# Minibinder design against a Planctomycetota nucleotidyltransferase domain

The target was a nucleotidyltransferase domain-containing protein from Planctomycetota, possibly one domain of the full protein.

Target sequence: MDKNAVLEILSRFRKALESKDIRIAKMILFGSYATGTYKEGSDIDVVVISEDFSGKDYWERIDILSDAIYKVFEPIEAVAMTLEEWEKKESSVVDYVKDGEVIYG

Its site combined a helical face running from Y58 to V72, a loop carrying F73 and E74, and a strand from I76 to V79. The G41–D43 loop and the helical residues S92, V93 and Y96 completed the surface. The binder was a 77-residue minibinder that met the target through helices 1 and 4.

Starting binder sequence: MDRKEKYLKWLKRKFSELLDNEEFIKRLKKYTGGDSDSFIKIIRKMVNDDDGDDDETIKILYQLLQFLRYILFVAAE

Modelled complex:
Amino acid sequence: MDKNAVLEILSRFRKALESKDIRIAKMILFGSYATGTYKEGSDIDVVVISEDFSGKDYWERIDILSDAIYKVFEPIEAVAMTLEEWEKKESSVVDYVKDGEVIYG
Amino acid sequence: MDRKEKYLKWLKRKFSELLDNEEFIKRLKKYTGGDSDSFIKIIRKMVNDDDGDDDETIKILYQLLQFLRYILFVAAE
């Protein structure tokens, strides 16, 4: 699957999230598709940044993400963050995404 | 193979990769008090259950996968 196909998939994923009232501030592609090391069966790794995740715990965020991923049926591994969490770089996931590519926002 | 079936195959592969990850197993032993084999058996049964591919089962499998990844990558203690 090439990068243009990944961007199309992530556009569908973004629209699915917006239909659940998650206003997307930024989406950051990371992992093998960002570094060019992808191969057949590779995950699509993405950070979703929205203020609408504020006040939601880990399980609430995963519930929102899983509903949106189900509408797309693609191998998306998504991480939800607020802008504050992203700017503070408070999780180990942020270390993986420092070389990521902003694909929306 | 339809898109739903390909997605389920991808999910099952992700679980297999995680259960073969030595750091994950190390952390799982910490959470389970040293006997991770029983927990791994339960996870494998849930993942390989042929009850069907209905919407709720697929969502639960994804959520379980993300919870297990959380143990490995986020809740380092």

All structures and outcomes were computed rather than measured, with each effect judged by comparing predicted interfaces. Each variant was made from the parent sequence, meaning the best design at that point.

## Binder helix 4 and its flanking contacts

R3P+I58E+Y70Q was computed to be unfavorable and was dropped. In the parent sequence, binder R3 formed a salt bridge with target E74, binder I58 lay against target Y70, and binder Y70 rested on target Y58. The variant could not be placed reliably on the target. Putting polar groups at two packing positions may have been costly, but no single substitution could be blamed.

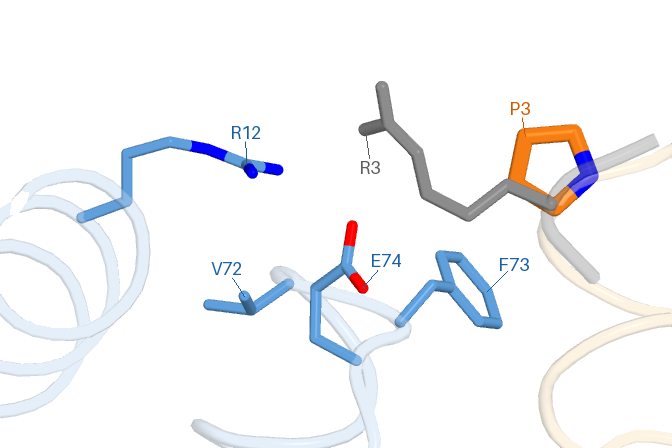
Binder R3P, with the old side chain in gray, the new one in orange, and target R12, V72, F73 and E74 in blue. Only one of the repeated predictions is pictured each time, with dashes for its possible hydrogen bonds; the text follows the consensus of the predictions, so the two can differ.

Y62I gave a better predicted binder and became the parent sequence. The tyrosine had touched target S66 and I69 and hydrogen-bonded to the backbone of target I76. Isoleucine gave up that bond but extended the packing to target Y70, while binder Q66 gained a hydrogen bond to the backbone of target A78. The compact, branched side chain probably let helix 4 settle more comfortably against the target helix.

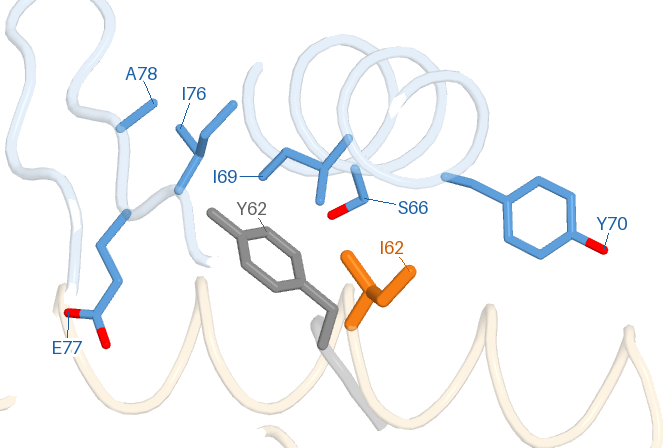
Binder Y62I with target S66, I69, Y70 and I76–A78.

K4R+R69E had a neutral predicted effect, leaving the parent sequence unchanged. Binder position 4 still leaned on target F73. Binder R69 had formed salt bridges with target D43, D45 and E77, whereas glutamate put a like charge near D43 and E77. Either those bridges contributed little, or new contacts from binder V74 to target S92 and V93 offset their loss.

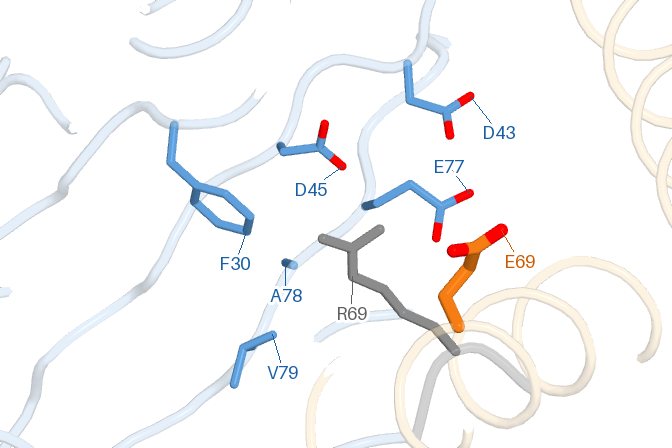
Binder R69E near target D43, D45 and E77.

The predicted effect of D55T+Q66G was negative, and the pair was discarded. Threonine preserved the aspartate's hydrogen bond and packing with target Y70. Glycine, lacking a side chain, lost the glutamine's bond to the target A78 backbone and nearly all its contact with target I62 and I69. Binder position 66 was therefore the likelier cause.

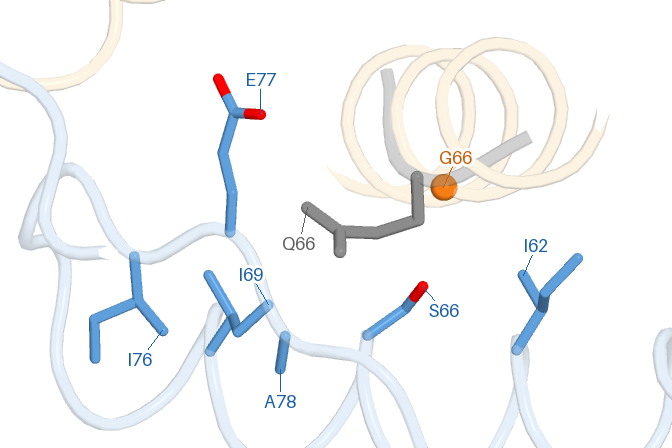
Binder Q66G with target I62, I69 and A78.

Y7F+R69L+A76F was neither a better nor a poorer predicted binder and was not retained. Binder F7 added target I69 to the tyrosine's contacts with target F73 and E74, and binder F76 reached target Y96. Binder L69 stayed against target E77 without the arginine's salt bridges, again suggesting that positive charge was dispensable there.

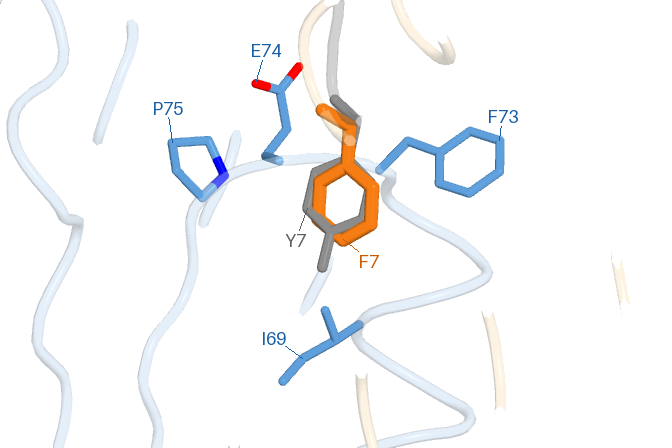
Binder Y7F beside target I69, F73, E74 and P75.

R3P+R27K+Q63K was computed to be neutral, so the parent sequence stood. Proline removed binder R3's salt bridge with target E74 and its bond to the target F73 backbone, while binder K27 only grazed target Y96. At binder position 63, a hydrogen bond to target D63 became a salt bridge. These changes may have been individually minor or may have canceled out.

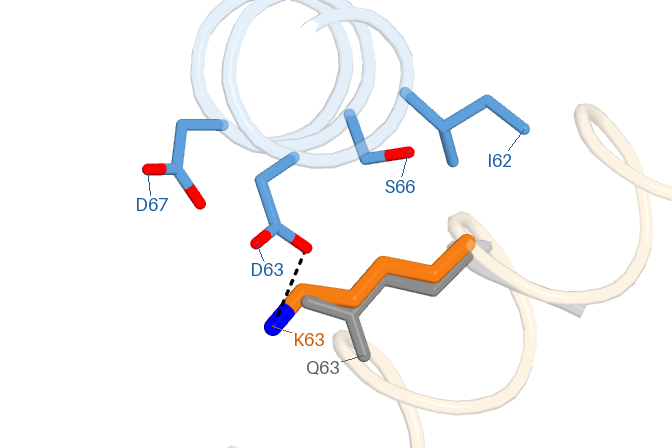
Binder Q63K with target I62, D63, S66 and D67.

I62Y+R69K was a poorer predicted binder and was set aside. Restoring tyrosine removed the contact between binder position 62 and target Y70, and binder Q66 lost its bond to target A78. Of the arginine's salt bridges, lysine kept only the one to target E77. Since Y62I alone had been favorable, its reversal was the simplest explanation.

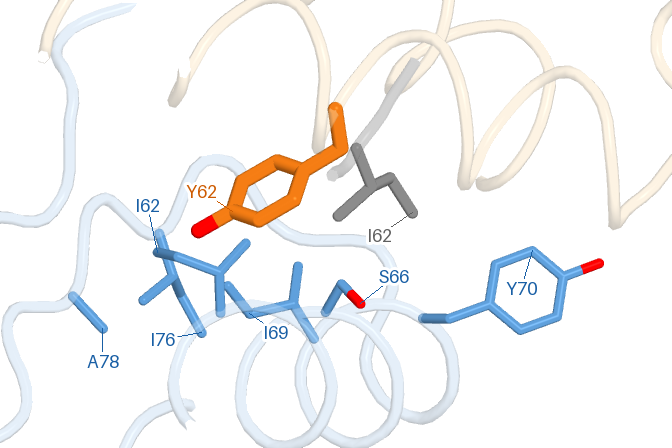
Binder I62Y among target S66, I69, Y70 and I76.

Y7F+A76S made no appreciable difference to the prediction and was not carried forward. Phenylalanine again added target I69 while holding target F73 and E74, and serine lost the alanine's faint contact with target S92. The aromatic ring at binder position 7 appeared sufficient without its hydroxyl.

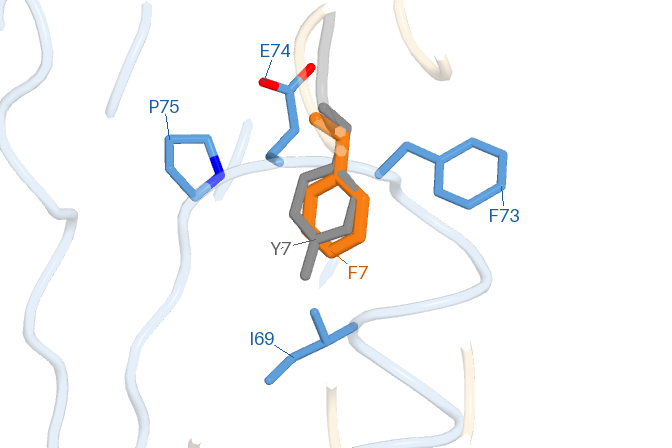
Binder Y7F with target I69 and F73–P75.

## Along the target helix and the neighboring strand

D55E+Y70D was computed to be favorable, and both substitutions entered the parent sequence. Binder E55 remained against target Y70 but lost the aspartate's hydrogen bond. Binder D70 kept the packing that tyrosine had made with target Y58 and added a hydrogen bond to it. A carboxylate is a good acceptor for a tyrosine hydroxyl, which could explain the gain, although neither substitution was tested alone.

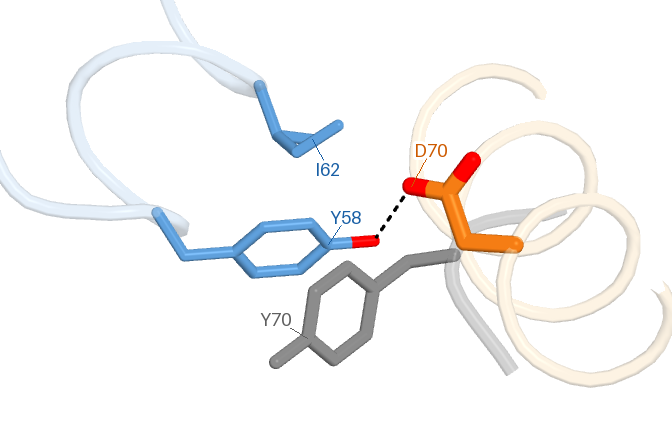
Binder Y70D next to target Y58 and I62.

For G52P+Q66L, the predicted effect was positive, and the pair was kept. Binder loop position 52 had no stable target contact before or after. Binder Q66 had touched target E77 and bonded to the target A78 backbone, and leucine traded that bond for packing against target I62, L65 and I69. Matching this aliphatic patch with a nonpolar side chain plausibly helped, though proline may also have stiffened the binder loop.

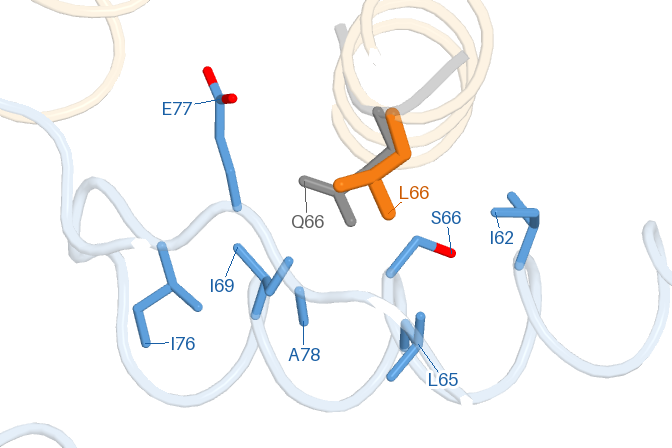
Binder Q66L with target I62, L65, I69, E77 and A78.

R3N+L66G was a far poorer predicted binder and was rejected. Asparagine exchanged the arginine's packing and its salt bridge with target E74 for hydrogen bonds to the backbone of target V72 and F73. Glycine lost the leucine's contacts with target I62, L65, I69 and E77, merely brushing target Y58. Uncovering the hydrophobic patch probably drove the large decline, in line with the earlier glycine variant.

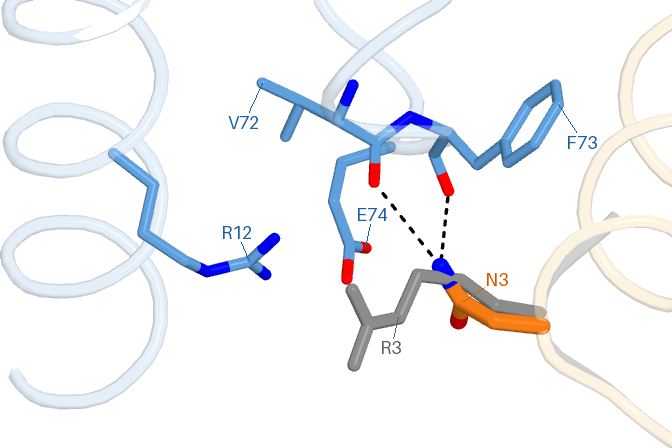
Binder R3N near target R12, V72, F73 and E74.

L65F+R69M+V74E had a positive predicted effect and became the parent sequence. Binder F65 rested against target E77, which leucine had scarcely reached. Binder M69 also lay on target E77 but lacked the arginine's bond to the target A78 backbone. Binder E74 hydrogen-bonded to target S92 through its own backbone, so its charge had no evident role. Fuller packing around target E77 may have helped, but the credit belonged to the set.

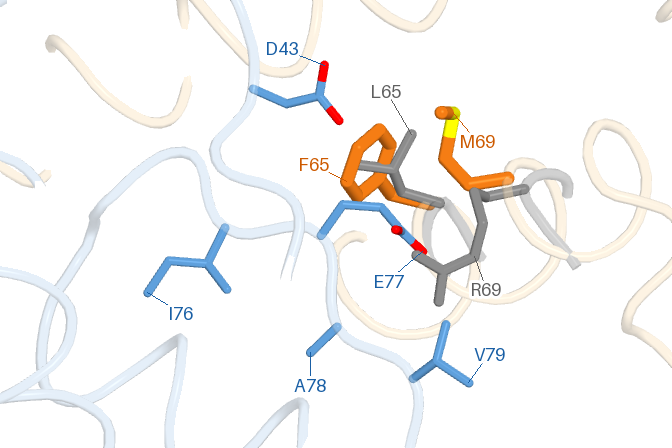
Binder R69M and L65F with target D43 and I76–V79.

## Binder helix 1 and the edges of the interface

L18Y was computed to be unfavorable, so leucine stayed. Neither side chain made lasting contact with the target, although binder K14 lost its salt bridge with target D43. Direct contacts did not explain the result, and the larger ring may instead have disturbed the binder's own packing.

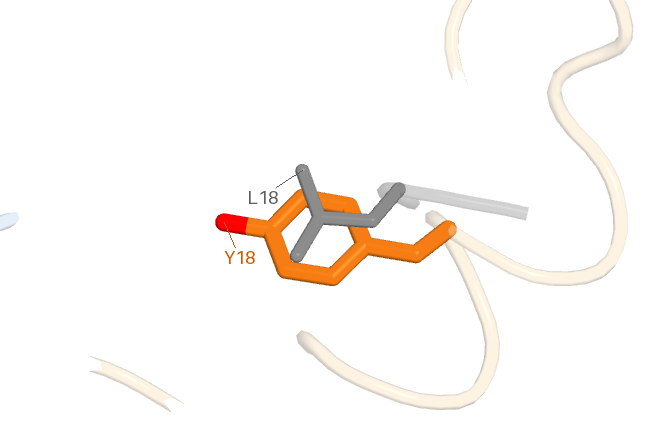
Binder L18Y, with no target residue close enough to be drawn.

R3P alone was neutral in the prediction and was not adopted. Arginine had lain against target F73 and E74 and formed a salt bridge with the latter, whereas proline only skimmed target F73. Those contacts apparently added little, which pointed to I58E, Y70Q or both as the trouble in the first variant, albeit in a different parent sequence.

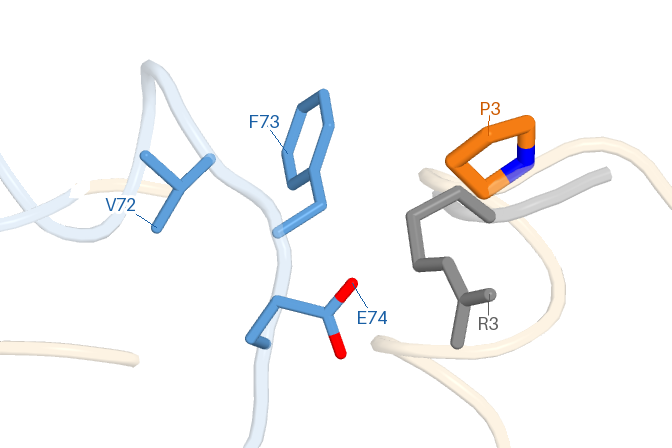
Binder R3P beside target V72, F73 and E74.

K4E+F73R was a comparable predicted binder, and the parent sequence was retained. Binder position 4 still touched target F73 despite the charge reversal. At binder position 73, arginine preserved contact with target V93 and Y96, replaced packing on target E77 with a salt bridge, and lost a backbone hydrogen bond to target S92. Its long aliphatic stem may have partly stood in for the ring.

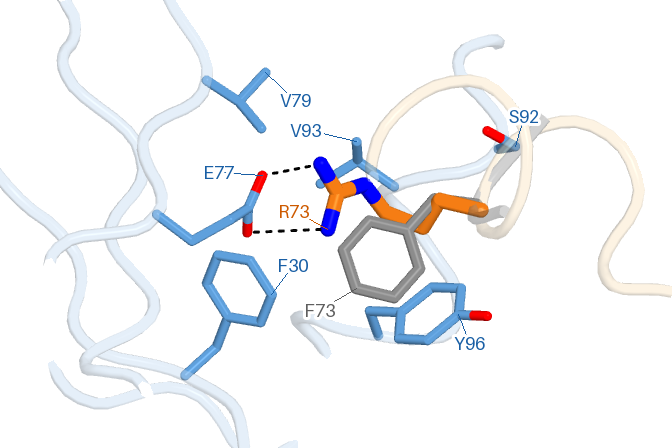
Binder F73R with target E77, S92, V93 and Y96.

The predicted effect of K4E+K29R+Q63K was negligible, and none of the three was kept. Binder E4 stayed on target F73, and binder position 29 remained out of steady contact. Binder K63 replaced the glutamine's hydrogen bonds to target D63 and S66 with a salt bridge to D63, while still lying against target I62 and S66. Either long polar side chain seemed to suit this spot.

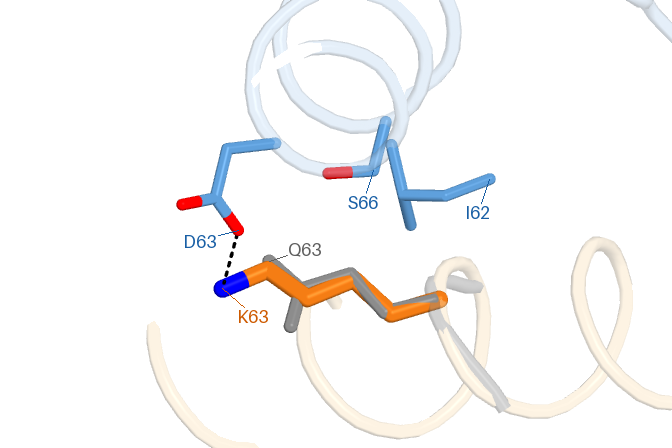
Binder Q63K against target I62, D63 and S66.

L18Y+F65M gave a poorer predicted binder and was dropped. This time binder Y18 hydrogen-bonded to target E77, and methionine maintained the phenylalanine's contact with that residue. Binder W10, however, lost its hold on target G41 and bonded to target D43 instead. L18Y had already been unfavorable alone, so it may have accounted for the decline, leaving the effect of F65M unresolved.

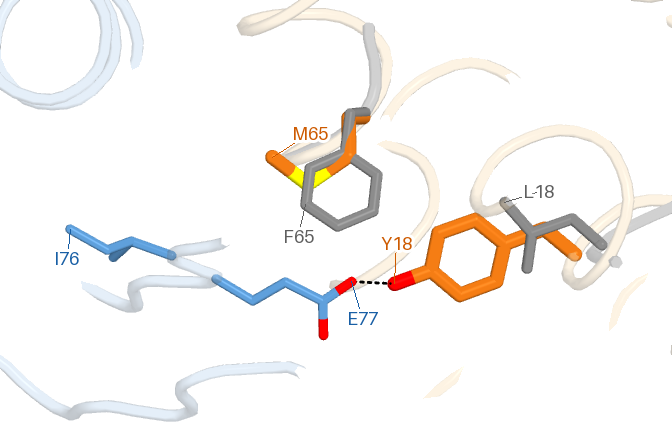
Binder F65M and L18Y with target I76 and E77.

R3H was computed to make little difference, and arginine remained. Histidine stayed against target F73 and replaced the salt bridge with hydrogen bonds to target E74 and the backbone of target V72 and F73. Together with the proline result, this suggested a permissive position.

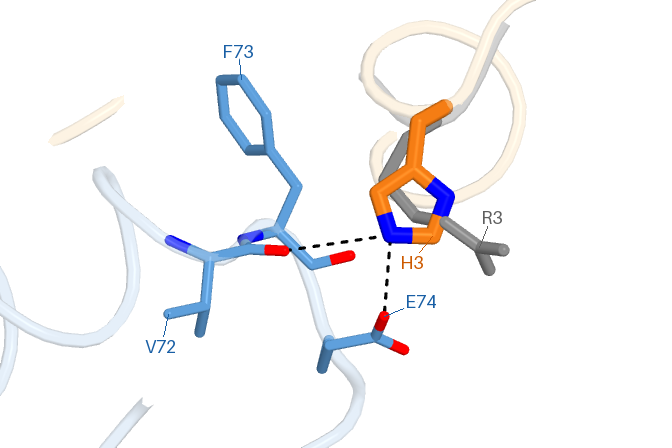
Binder R3H with target V72, F73 and E74.

K4A+E55I had a negative predicted effect and was not kept. Alanine still touched target F73 and isoleucine still touched target Y70, as their predecessors had. Elsewhere, packing was lost between binder K59 and target D67 and between binder R3 and target E74, and R3 came near the like charge of target R12. A small shift of the binder might have been responsible, but the contacts did not single out either substitution.

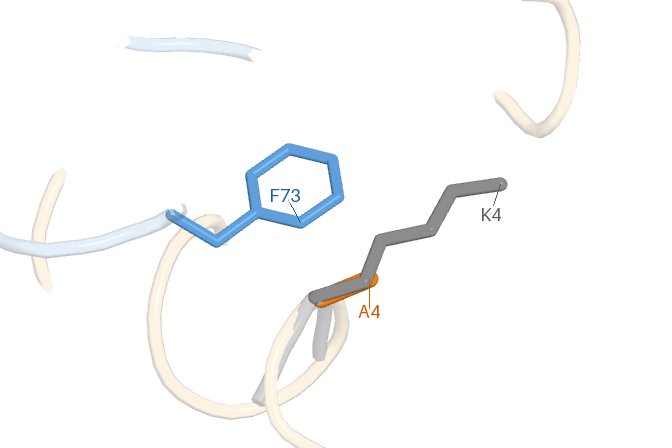
Binder K4A next to target F73.

## The interface as a whole

The best design carried G52P+D55E+Y62I+L65F+Q66L+R69M+Y70D+V74E. It was a far better predicted binder than the starting design, and its interface was modelled with confidence.

Final binder sequence: MDRKEKYLKWLKRKFSELLDNEEFIKRLKKYTGGDSDSFIKIIRKMVNDDDPDDEETIKILIQLFLFLMDILFEAAE

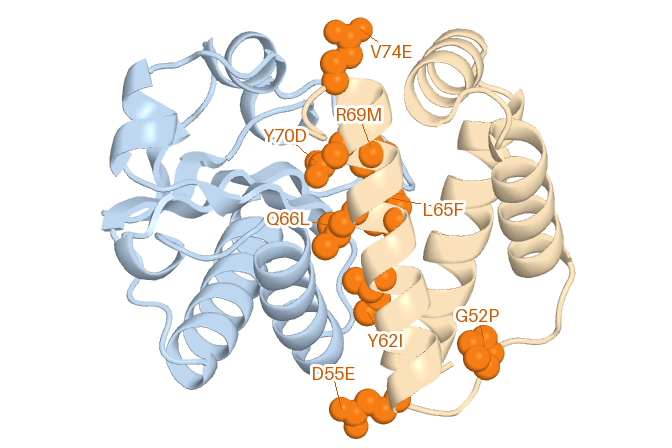
The whole final complex, with the target in pale blue, the binder in pale orange, and side chains that differ from the start as orange spheres.

The predictions favored a nonpolar center on binder helix 4. Isoleucine at binder position 62, against target S66, I69 and Y70, was the only gain isolated by a single substitution. Leucine at binder position 66 covered target I62, L65 and I69, and binder F65 and M69 met target E77 through packing, with no apparent need for an opposite charge.

Around that center, the favored design placed binder D70 as a hydrogen-bond partner for target Y58, a long polar residue at binder position 63 by target D63, and binder E55, I58 and K59 around target Y70. Phenylalanine or arginine at binder position 73 covered target V93 and Y96. On helix 1, an aromatic ring at position 7 met target I69 and F73, while binder W10 and K14, which were never varied, engaged the target's G41–D43 loop. Binder position 3 tolerated very different side chains.

The predictions argued against tyrosine at binder positions 18 and 62 and, from combined substitutions, against glycine at 66. Overall, they favored close coverage of the target's hydrophobic patch over additional salt bridges at its rim.